The starting design was an 87-residue helical minibinder against the flagellar assembly factor FliW from Clostridia.

Target sequence: MKIKTKFFGEIEVEEKQIINFVEGIPGFPEYERYVLINDEEVGFTFLQSIDEWSLCFITLPPATIVGDYSFDLSDEAVEKLELEKPEDAITLAILNIPEDFKKMTANLRAPIVINVKNNKGIQELLDGDNYSMKHQVFKGDV

Starting design: SRFIRRMIRDAIDFLDDADVPPENLHLVARYYQFQLFRAEAEERRGGEPRLSRRDKRILRQMIREFRHAAKNGMPPEELKARLEELL

In silico complex, binder last:
């Protein structure tokens, strides 16, 4: 099927590429269907809504931002994702990219988690104070 | 233009204020690549061009400079001098 995107114009998407967020992403509960777009030149992963061209989250793997990033998925998250093995999950941190790049932040406290075996996704809010929703990517020199 | 000059000055200020590991130089290059990409996407939708043809050429050069510096360990002062040539 053809979809309109925020950054890639019109693209062809196969049904097997569609990621289903059963409860949507917080703030956007009505949008449940997304596709991942990877661009080698830009080097970000784009979580693009199928149904709204202007809704696109810009992401990086959290491990590329903080080398020792780790967390335990809640039992609820494992159930919602129908996750059988930890290695079947991929994790993405949503970026905020302002006009001053030094102020770029990543949401390390509420990662996107996707089960690659069934393409179910959630945004998981992590417990505790280990990670920030507004982690300064460039080490706070702003 | 005013926008590209601000981007160059922000880059120079960053190099003055921080000890910058190669990973951060790669990420700055990704940021500029994204800015170019976003501007071109907006133009395709019929939006007003934010970057002139010259501005885009300068931005592509900035991307190359940061990628090169990250790969080869260029001294910050050399990278700054190359960026200042773009102003």
């Amino acid at each position: 099927m053809k979809i309109k995107t925020k950054f890639f114009g019109e693209i062809e998407v196969e049904e097997k590429q569609i990621i289903n967020f059963v409860e949507g992403i917080p703030g956007f509960p009505e949008y449940e269907r997304y596709v991942l777009i990877n661009d080698e030149e830009v080097g970000f992963t784009f979580l693009q809504s199928i149904d709204e061209w202007s809704l696109c989250f810009i992401t990086l793997p959290p491990a590329t931002i903080v080398g020792d990033y780790s967390f335990d998925l809640s039992d609820e998250a494992v159930e919602k994702l129908e996750l059988e093995k930890p290695e079947d999950a991929i994790t993405l941190a949503i970026l905020n990219i302002p006009e001053d790049f030094k102020k770029m932040t990543a949401n390390l406290r509420a990662p996107i988690v996707i089960n690659v075996k069934n393409n179910k996704g959630i945004q998981e809010l992590l417990d505790g104070d280990n990670y920030s929703m507004k982690h300064q990517v460039f080490k706070g020199d702003v | 233009s005013r926008f590209i000059r601000r981007m160059i000055r922000d880059a120079i200020d960053f190099l003055d204020d921080a000890d910058v590991p190669p990973e951060n130089l790669h990420l700055v290059a990704r940021y500029y690549q994204f800015q170019l990409f976003r501007a071109e996407a907006e133009e395709r939708r019929g939006g007003e061009p934010r970057l002139s043809r010259r501005d885009k050429r300068i931005l592509r050069q900035m991307i190359r400079e940061f990628r090169h510096a990250a790969k080869n360990g260029m001294p910050p002062e050399e990278l700054k001098a190359r960026l200042e040539e773009l102003l």

Binder helix 2 formed most of the interface. Its Leu27, Val28 and Tyr31 lay on a hydrophobic patch around target Phe101 and Phe138, while its Phe34 and Phe37 met another around target Phe7 and Val42. Helix 1 ran beside the target loop spanning Glu99 to Lys102, and helix 3 added a hydrogen bond from Arg67.

All structures and mutation effects were computed, with none measured experimentally. Each variant was compared with its parent, the best design so far, and only improvements were carried forward.

## Variant 1: D10I, V28K

With D10I and V28K, computed binding went down sharply. On helix 1, Ile10 traded an unfavorable approach to target Asp100 for packing against Phe101 and Lys102. On helix 2, Lys28 placed a charge against target Phe101 and Phe138, where valine had been. Burying that charge was the likelier cost, though neither mutation was tested alone.

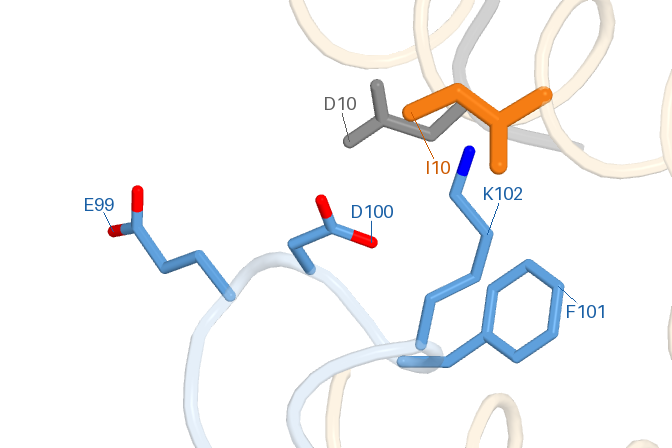
D10I beside target Asp100, Phe101 and Lys102, with the old side chain gray, the new one orange and target residues blue. Only one of the repeated predictions is pictured each time, with dashes for its possible hydrogen bonds; the text follows the consensus of the predictions, so the two can differ.

## Variant 2: Y31H

Y31H left predicted binding essentially unchanged. The smaller helix 2 ring gave up target Ile97 but kept Phe101, Met104 and hydrogen bonds to the Pro98 and Glu99 backbone. Binder Gln35 also bonded to that backbone, perhaps compensating.

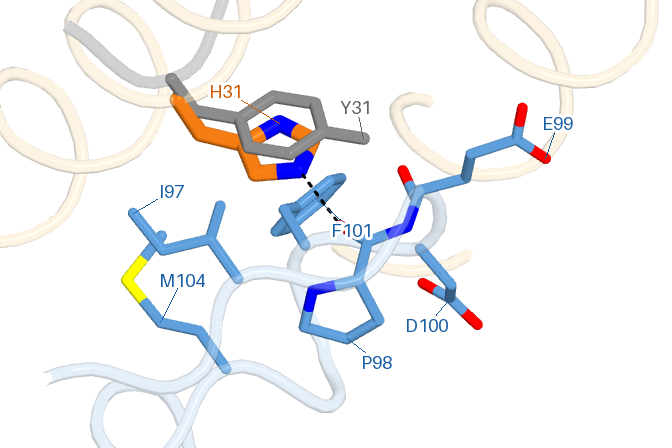
Y31H among target Ile97, Pro98, Glu99, Phe101 and Met104.

## Variant 3: D10F, F14I

The helix 1 pair D10F and F14I ranked far worse. The binder could not be placed reliably, leaving no new contacts to interpret. Its Phe14 had rested on target Phe101, Lys102 and Phe138, so losing that ring may have contributed.

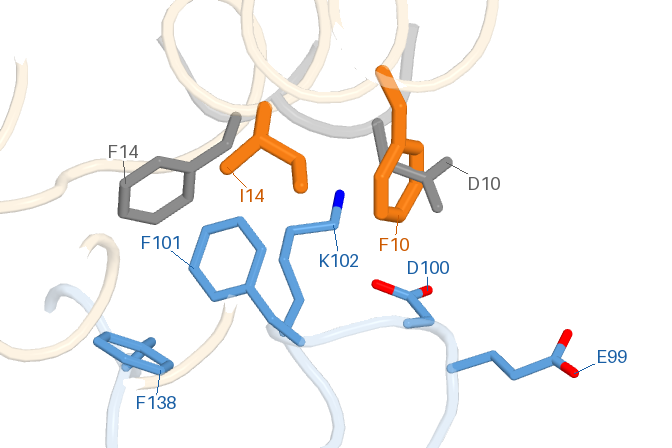
D10F and F14I near target Asp100, Phe101, Lys102 and Phe138.

## Variant 4: A41I, R44A

Predicted affinity decreased with A41I and R44A, late in helix 2. Ile41 touched target Phe7, as alanine had. Ala44 lost arginine's hydrogen bond to the Phe7 backbone, and binder Arg45 left target Trp53. Either these losses or the extra bulk could have been responsible.

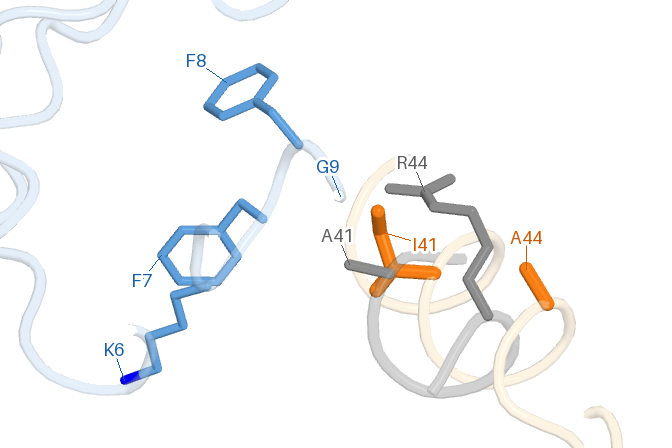
A41I and R44A alongside target Lys6 to Gly9.

## Variant 5: D10Y, L27I

Together, D10Y and L27I improved predicted binding, and this variant became the parent. Tyr10 removed the like-charge pairing with target Asp100, hydrogen-bonded to Glu99 and lay along the loop through Phe101. Ile27 exchanged target Phe44 for Leu60 and Met104 while keeping Val137 and Phe138. Both plausibly fitted better, but their shares were not separated. The gain came despite binder Arg44 and Arg45 losing their hydrogen bonds to the target backbone.

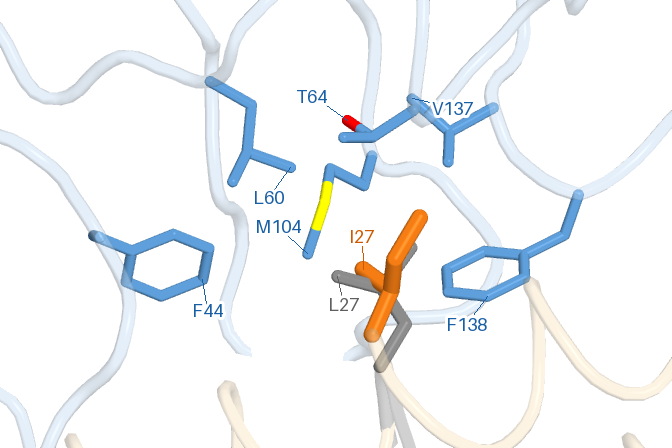
L27I among target Phe44, Leu60, Met104, Val137 and Phe138.

## Variant 6: D13E

D13E, in helix 1, was predicted to be neutral. Aspartate already touched target Lys102. The longer glutamate formed a salt bridge with it but also approached target Asp100, so attraction and repulsion may have cancelled.

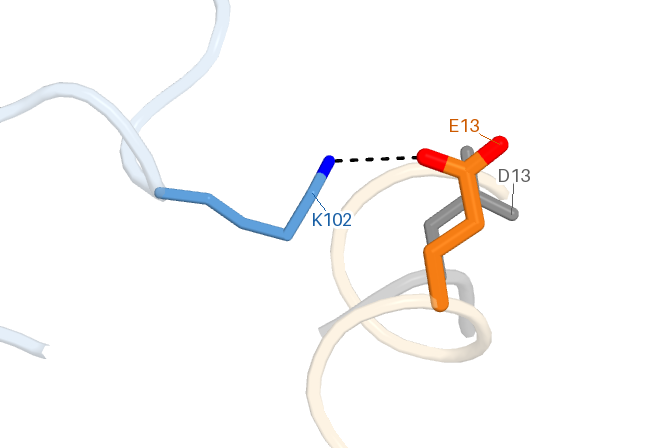
D13E next to target Lys102.

## Variant 7: Y10F, F34D

Combining Y10F with F34D greatly reduced predicted binding, and no dependable model of the complex emerged. Y10F removed a hydroxyl beside target Glu99. F34D put a carboxylate where a ring had met target Phe7, Val42, Phe44, Phe46 and Ile58, probably the larger penalty in such nonpolar surroundings.

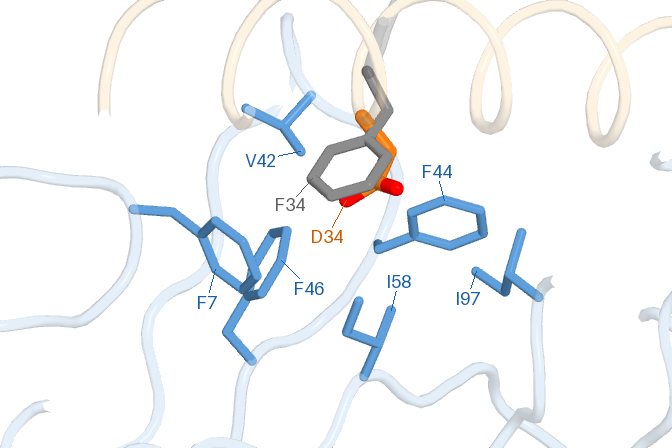
F34D amid target Phe7, Val42, Phe44, Phe46 and Ile58.

## Variant 8: F37L

Computed binding went up with F37L, which joined D10Y and L27I in the parent. Leucine retained this helix 2 position's contacts with target Phe7, Phe8 and Val42 and added Phe46. Binder Phe34 regained target Ile97, and binder Arg45 again bonded to the target Lys6 backbone. The smaller side chain apparently let the helix seat better.

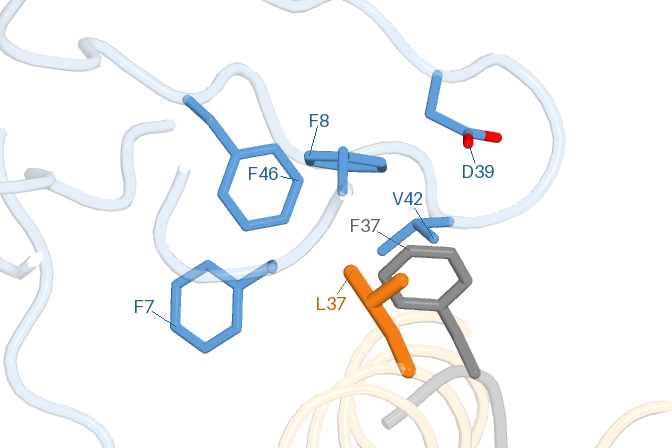
F37L with target Phe7, Phe8, Val42 and Phe46.

## Variant 9: R38E

The helix 2 charge reversal R38E ranked about level with the parent. Glutamate leaned on target Phe7 as arginine had, suggesting that charge mattered little to this contact.

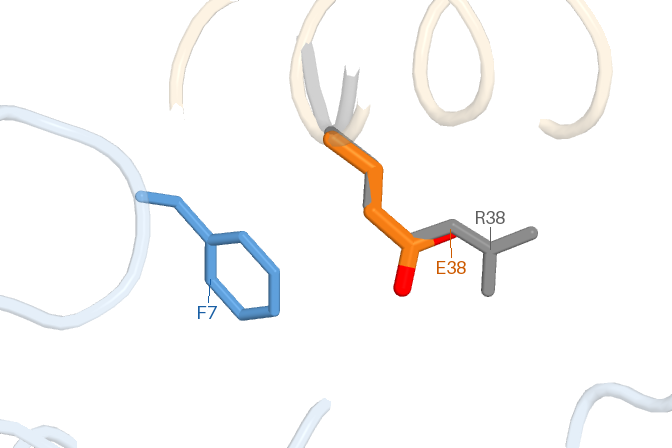
R38E beside target Phe7.

## Variant 10: Y31H

Y31H, repeated on the current parent, was predicted to be deleterious. Histidine again lost target Ile97, and its hydrogen bond moved from the Glu99 backbone to that of Pro98. Unlike in variant 2, binder Gln35 gained no bond, which might explain why the same mutation fared differently.

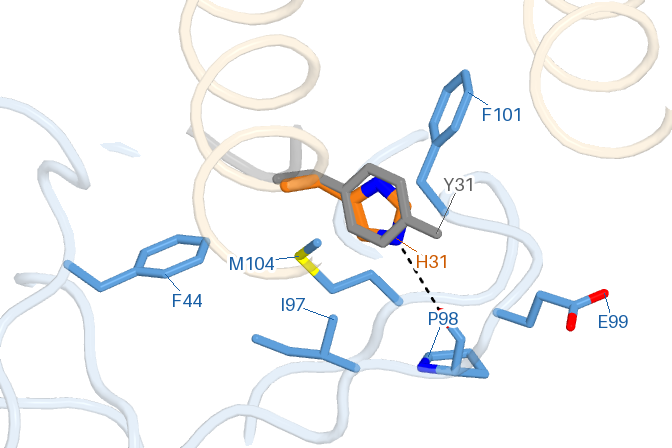
Y31H near target Ile97, Pro98, Glu99, Phe101 and Met104.

## Variant 11: F14N, L37W

Predicted affinity decreased steeply with F14N and L37W. Asn14 hydrogen-bonded to target Lys102 but abandoned Phe101 and Phe138. Bulky Trp37 lost target Phe7 and Phe46 and reached Asp39. Binder Arg6 and Tyr10 also lost their bonds to target Glu99. New polar contacts, including a salt bridge from binder Asp19 to target Lys102, seemed a poor exchange for hydrophobic packing.

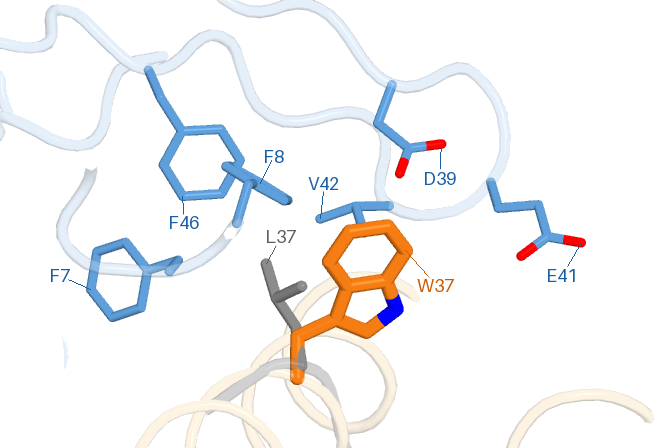
L37W among target Phe7, Phe8, Asp39, Val42 and Phe46.

## Variant 12: E23Q

E23Q made no appreciable difference to computed binding. This glutamate, early in helix 2, had no consistent partner, and glutamine only grazed target Thr64, as expected of a peripheral position.

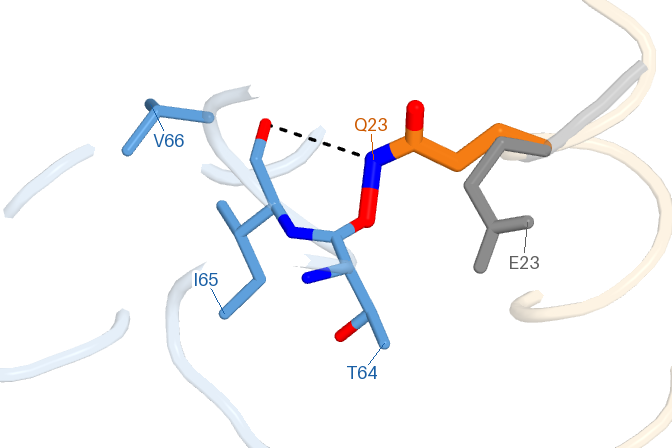
E23Q near target Thr64, Ile65 and Val66.

## Variant 13: R45M

With R45M, predicted affinity held steady. Methionine stayed against target Trp53 but could not hydrogen-bond to the Lys6 backbone as arginine had, implying that this bond was dispensable.

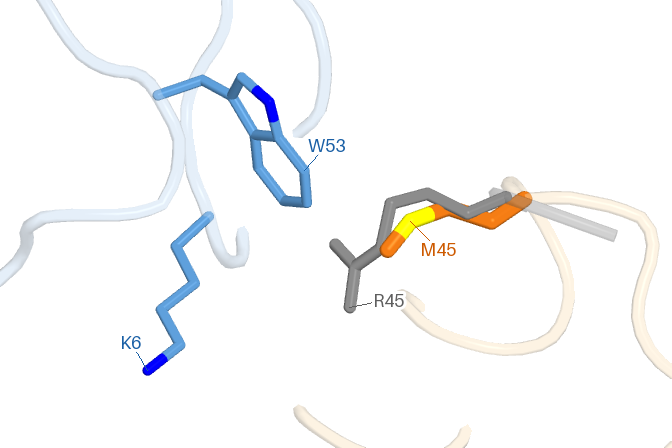
R45M with target Lys6 and Trp53.

## Variant 14: D17R, R38E

Pairing D17R with R38E left the ranking about the same. In a binder loop, Arg17 hydrogen-bonded to the backbone of target Phe138, Lys139 and Asp141, whereas aspartate had made no lasting contact. Glu38 still touched target Phe7. The new bonds brought no evident benefit, possibly because they were exposed to water.

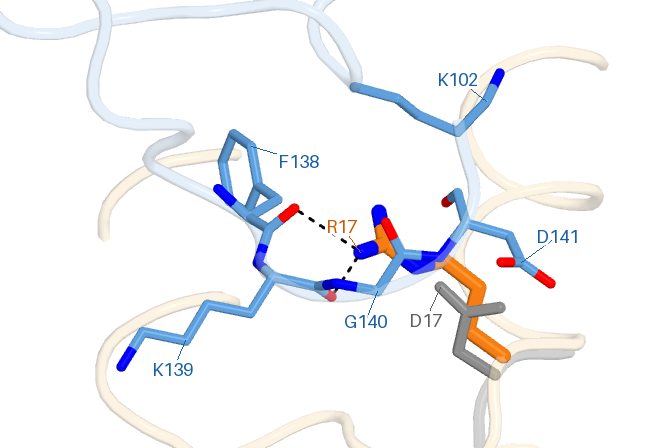
D17R beside target Lys102 and Phe138 to Asp141.

## Variant 15: F14V

On its own, F14V ranked far worse. Valine kept target Phe101 and Lys102 but fell short of Phe138, which also lost contact with binder Asn24. Binder Val20 met Phe138 instead, without rescuing the design. This suggested that a large side chain was needed to bridge the two target rings.

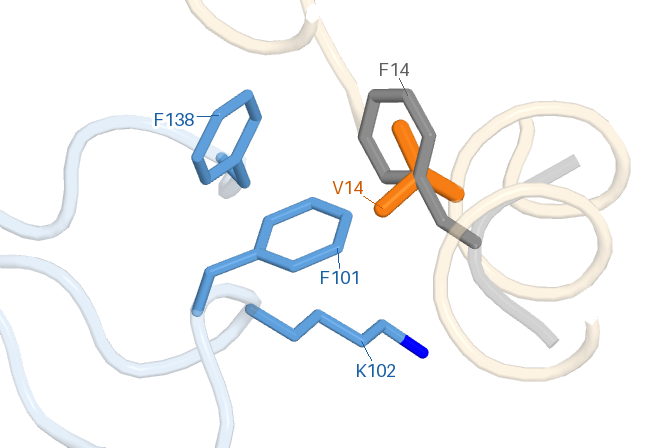
F14V against target Phe101, Lys102 and Phe138.

## Variant 16: N24T, Q33L

Predicted binding was reduced by N24T and Q33L, both in helix 2. Thr24 preserved the contact with target Phe138, while Leu33 kept target Val42 but lost Glu41, which may suit a polar neighbor. Binder Ile27 and Leu37 also slipped from target Met104 and Val42, respectively. The cost could not be assigned to either mutation.

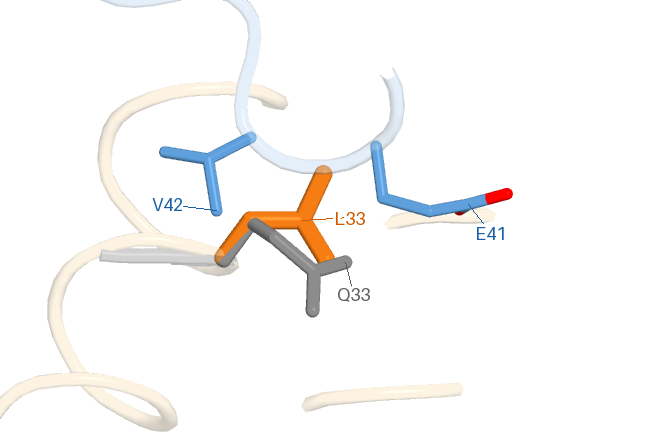
Q33L next to target Glu41 and Val42.

## Variant 17: M7L, F34A

Computed binding went down with M7L and F34A. On helix 1, Leu7 only brushed target Glu99, where methionine had packed. Ala34 retained target Phe44 but lost Phe7, Phe46, Ile58 and Ile97. The emptied pocket was the more probable cause.

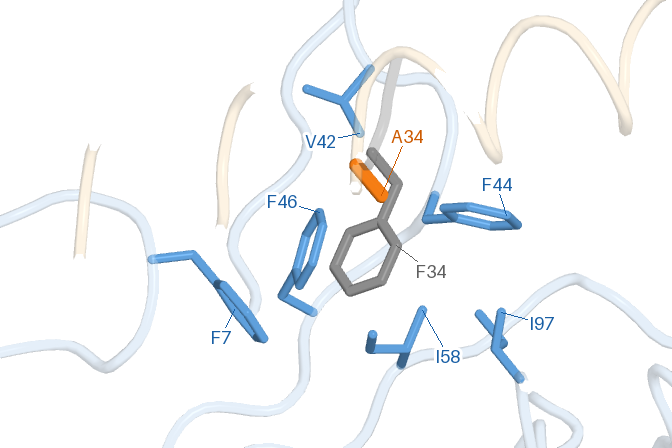
F34A amid target Phe7, Phe44, Phe46, Ile58 and Ile97.

## Variant 18: F34H

F34H was predicted to be neutral. Histidine maintained contact with target Phe7, Phe44 and Ile58, though not Phe46 or Ile97. A smaller ring, likely uncharged, apparently filled enough of the pocket.

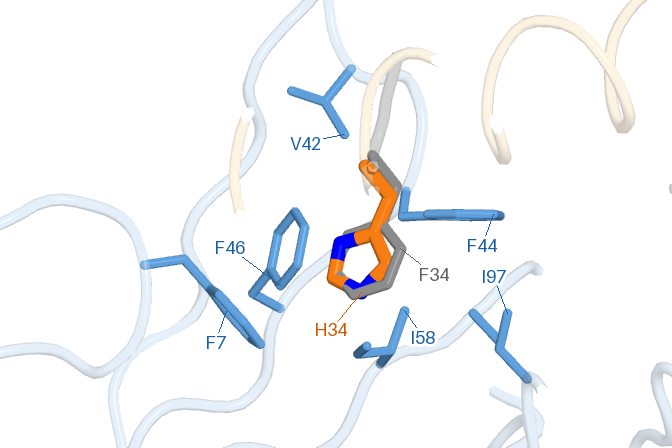
F34H among target Phe7, Phe44, Phe46, Ile58 and Ile97.

## The final design and what the predictions favor

The best design was variant 8, carrying D10Y, L27I and F37L. It ranked far better than the start, with a confidently predicted interface.

Final design: SRFIRRMIRYAIDFLDDADVPPENLHIVARYYQFQLLRAEAEERRGGEPRLSRRDKRILRQMIREFRHAAKNGMPPEELKARLEELL

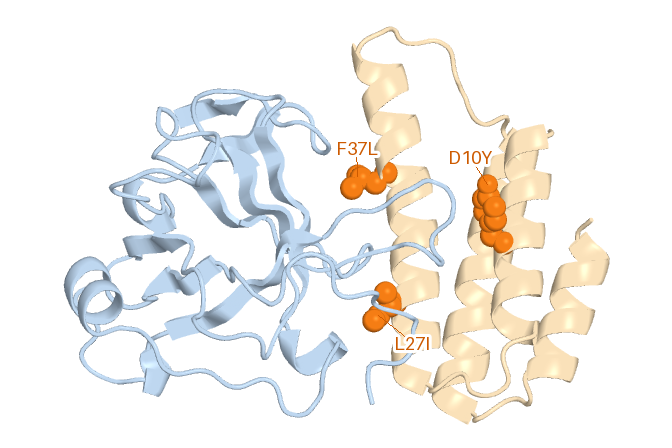
The final complex, with the target pale blue, the binder pale orange and side chains that differ from the start as orange spheres.

The predictions favor a binder that covers both hydrophobic patches of FliW. Around target Phe101 and Phe138, this means phenylalanine at binder position 14, the clearest single requirement, supported by nonpolar Ile27 and Val28. Tyrosine is safer than histidine at binder position 31. Binder Tyr10, tested together with Ile27, appears to suit the target's acidic Glu99 and Asp100 better than aspartate does.

Around target Phe7 and Phe46, the predictions favor leucine at binder position 37 and a ring, phenylalanine or histidine, at 34. Binder positions 13, 17, 23, 38 and 45 tolerated the changes tried, and extra polar contacts there brought no predicted gain.

The results argue against shrinking binder Phe14. Less firmly, since the mutations came in pairs, they discourage charge at binder positions 28 and 34, alanine at 34, tryptophan at 37, and the combinations A41I with R44A and N24T with Q33L.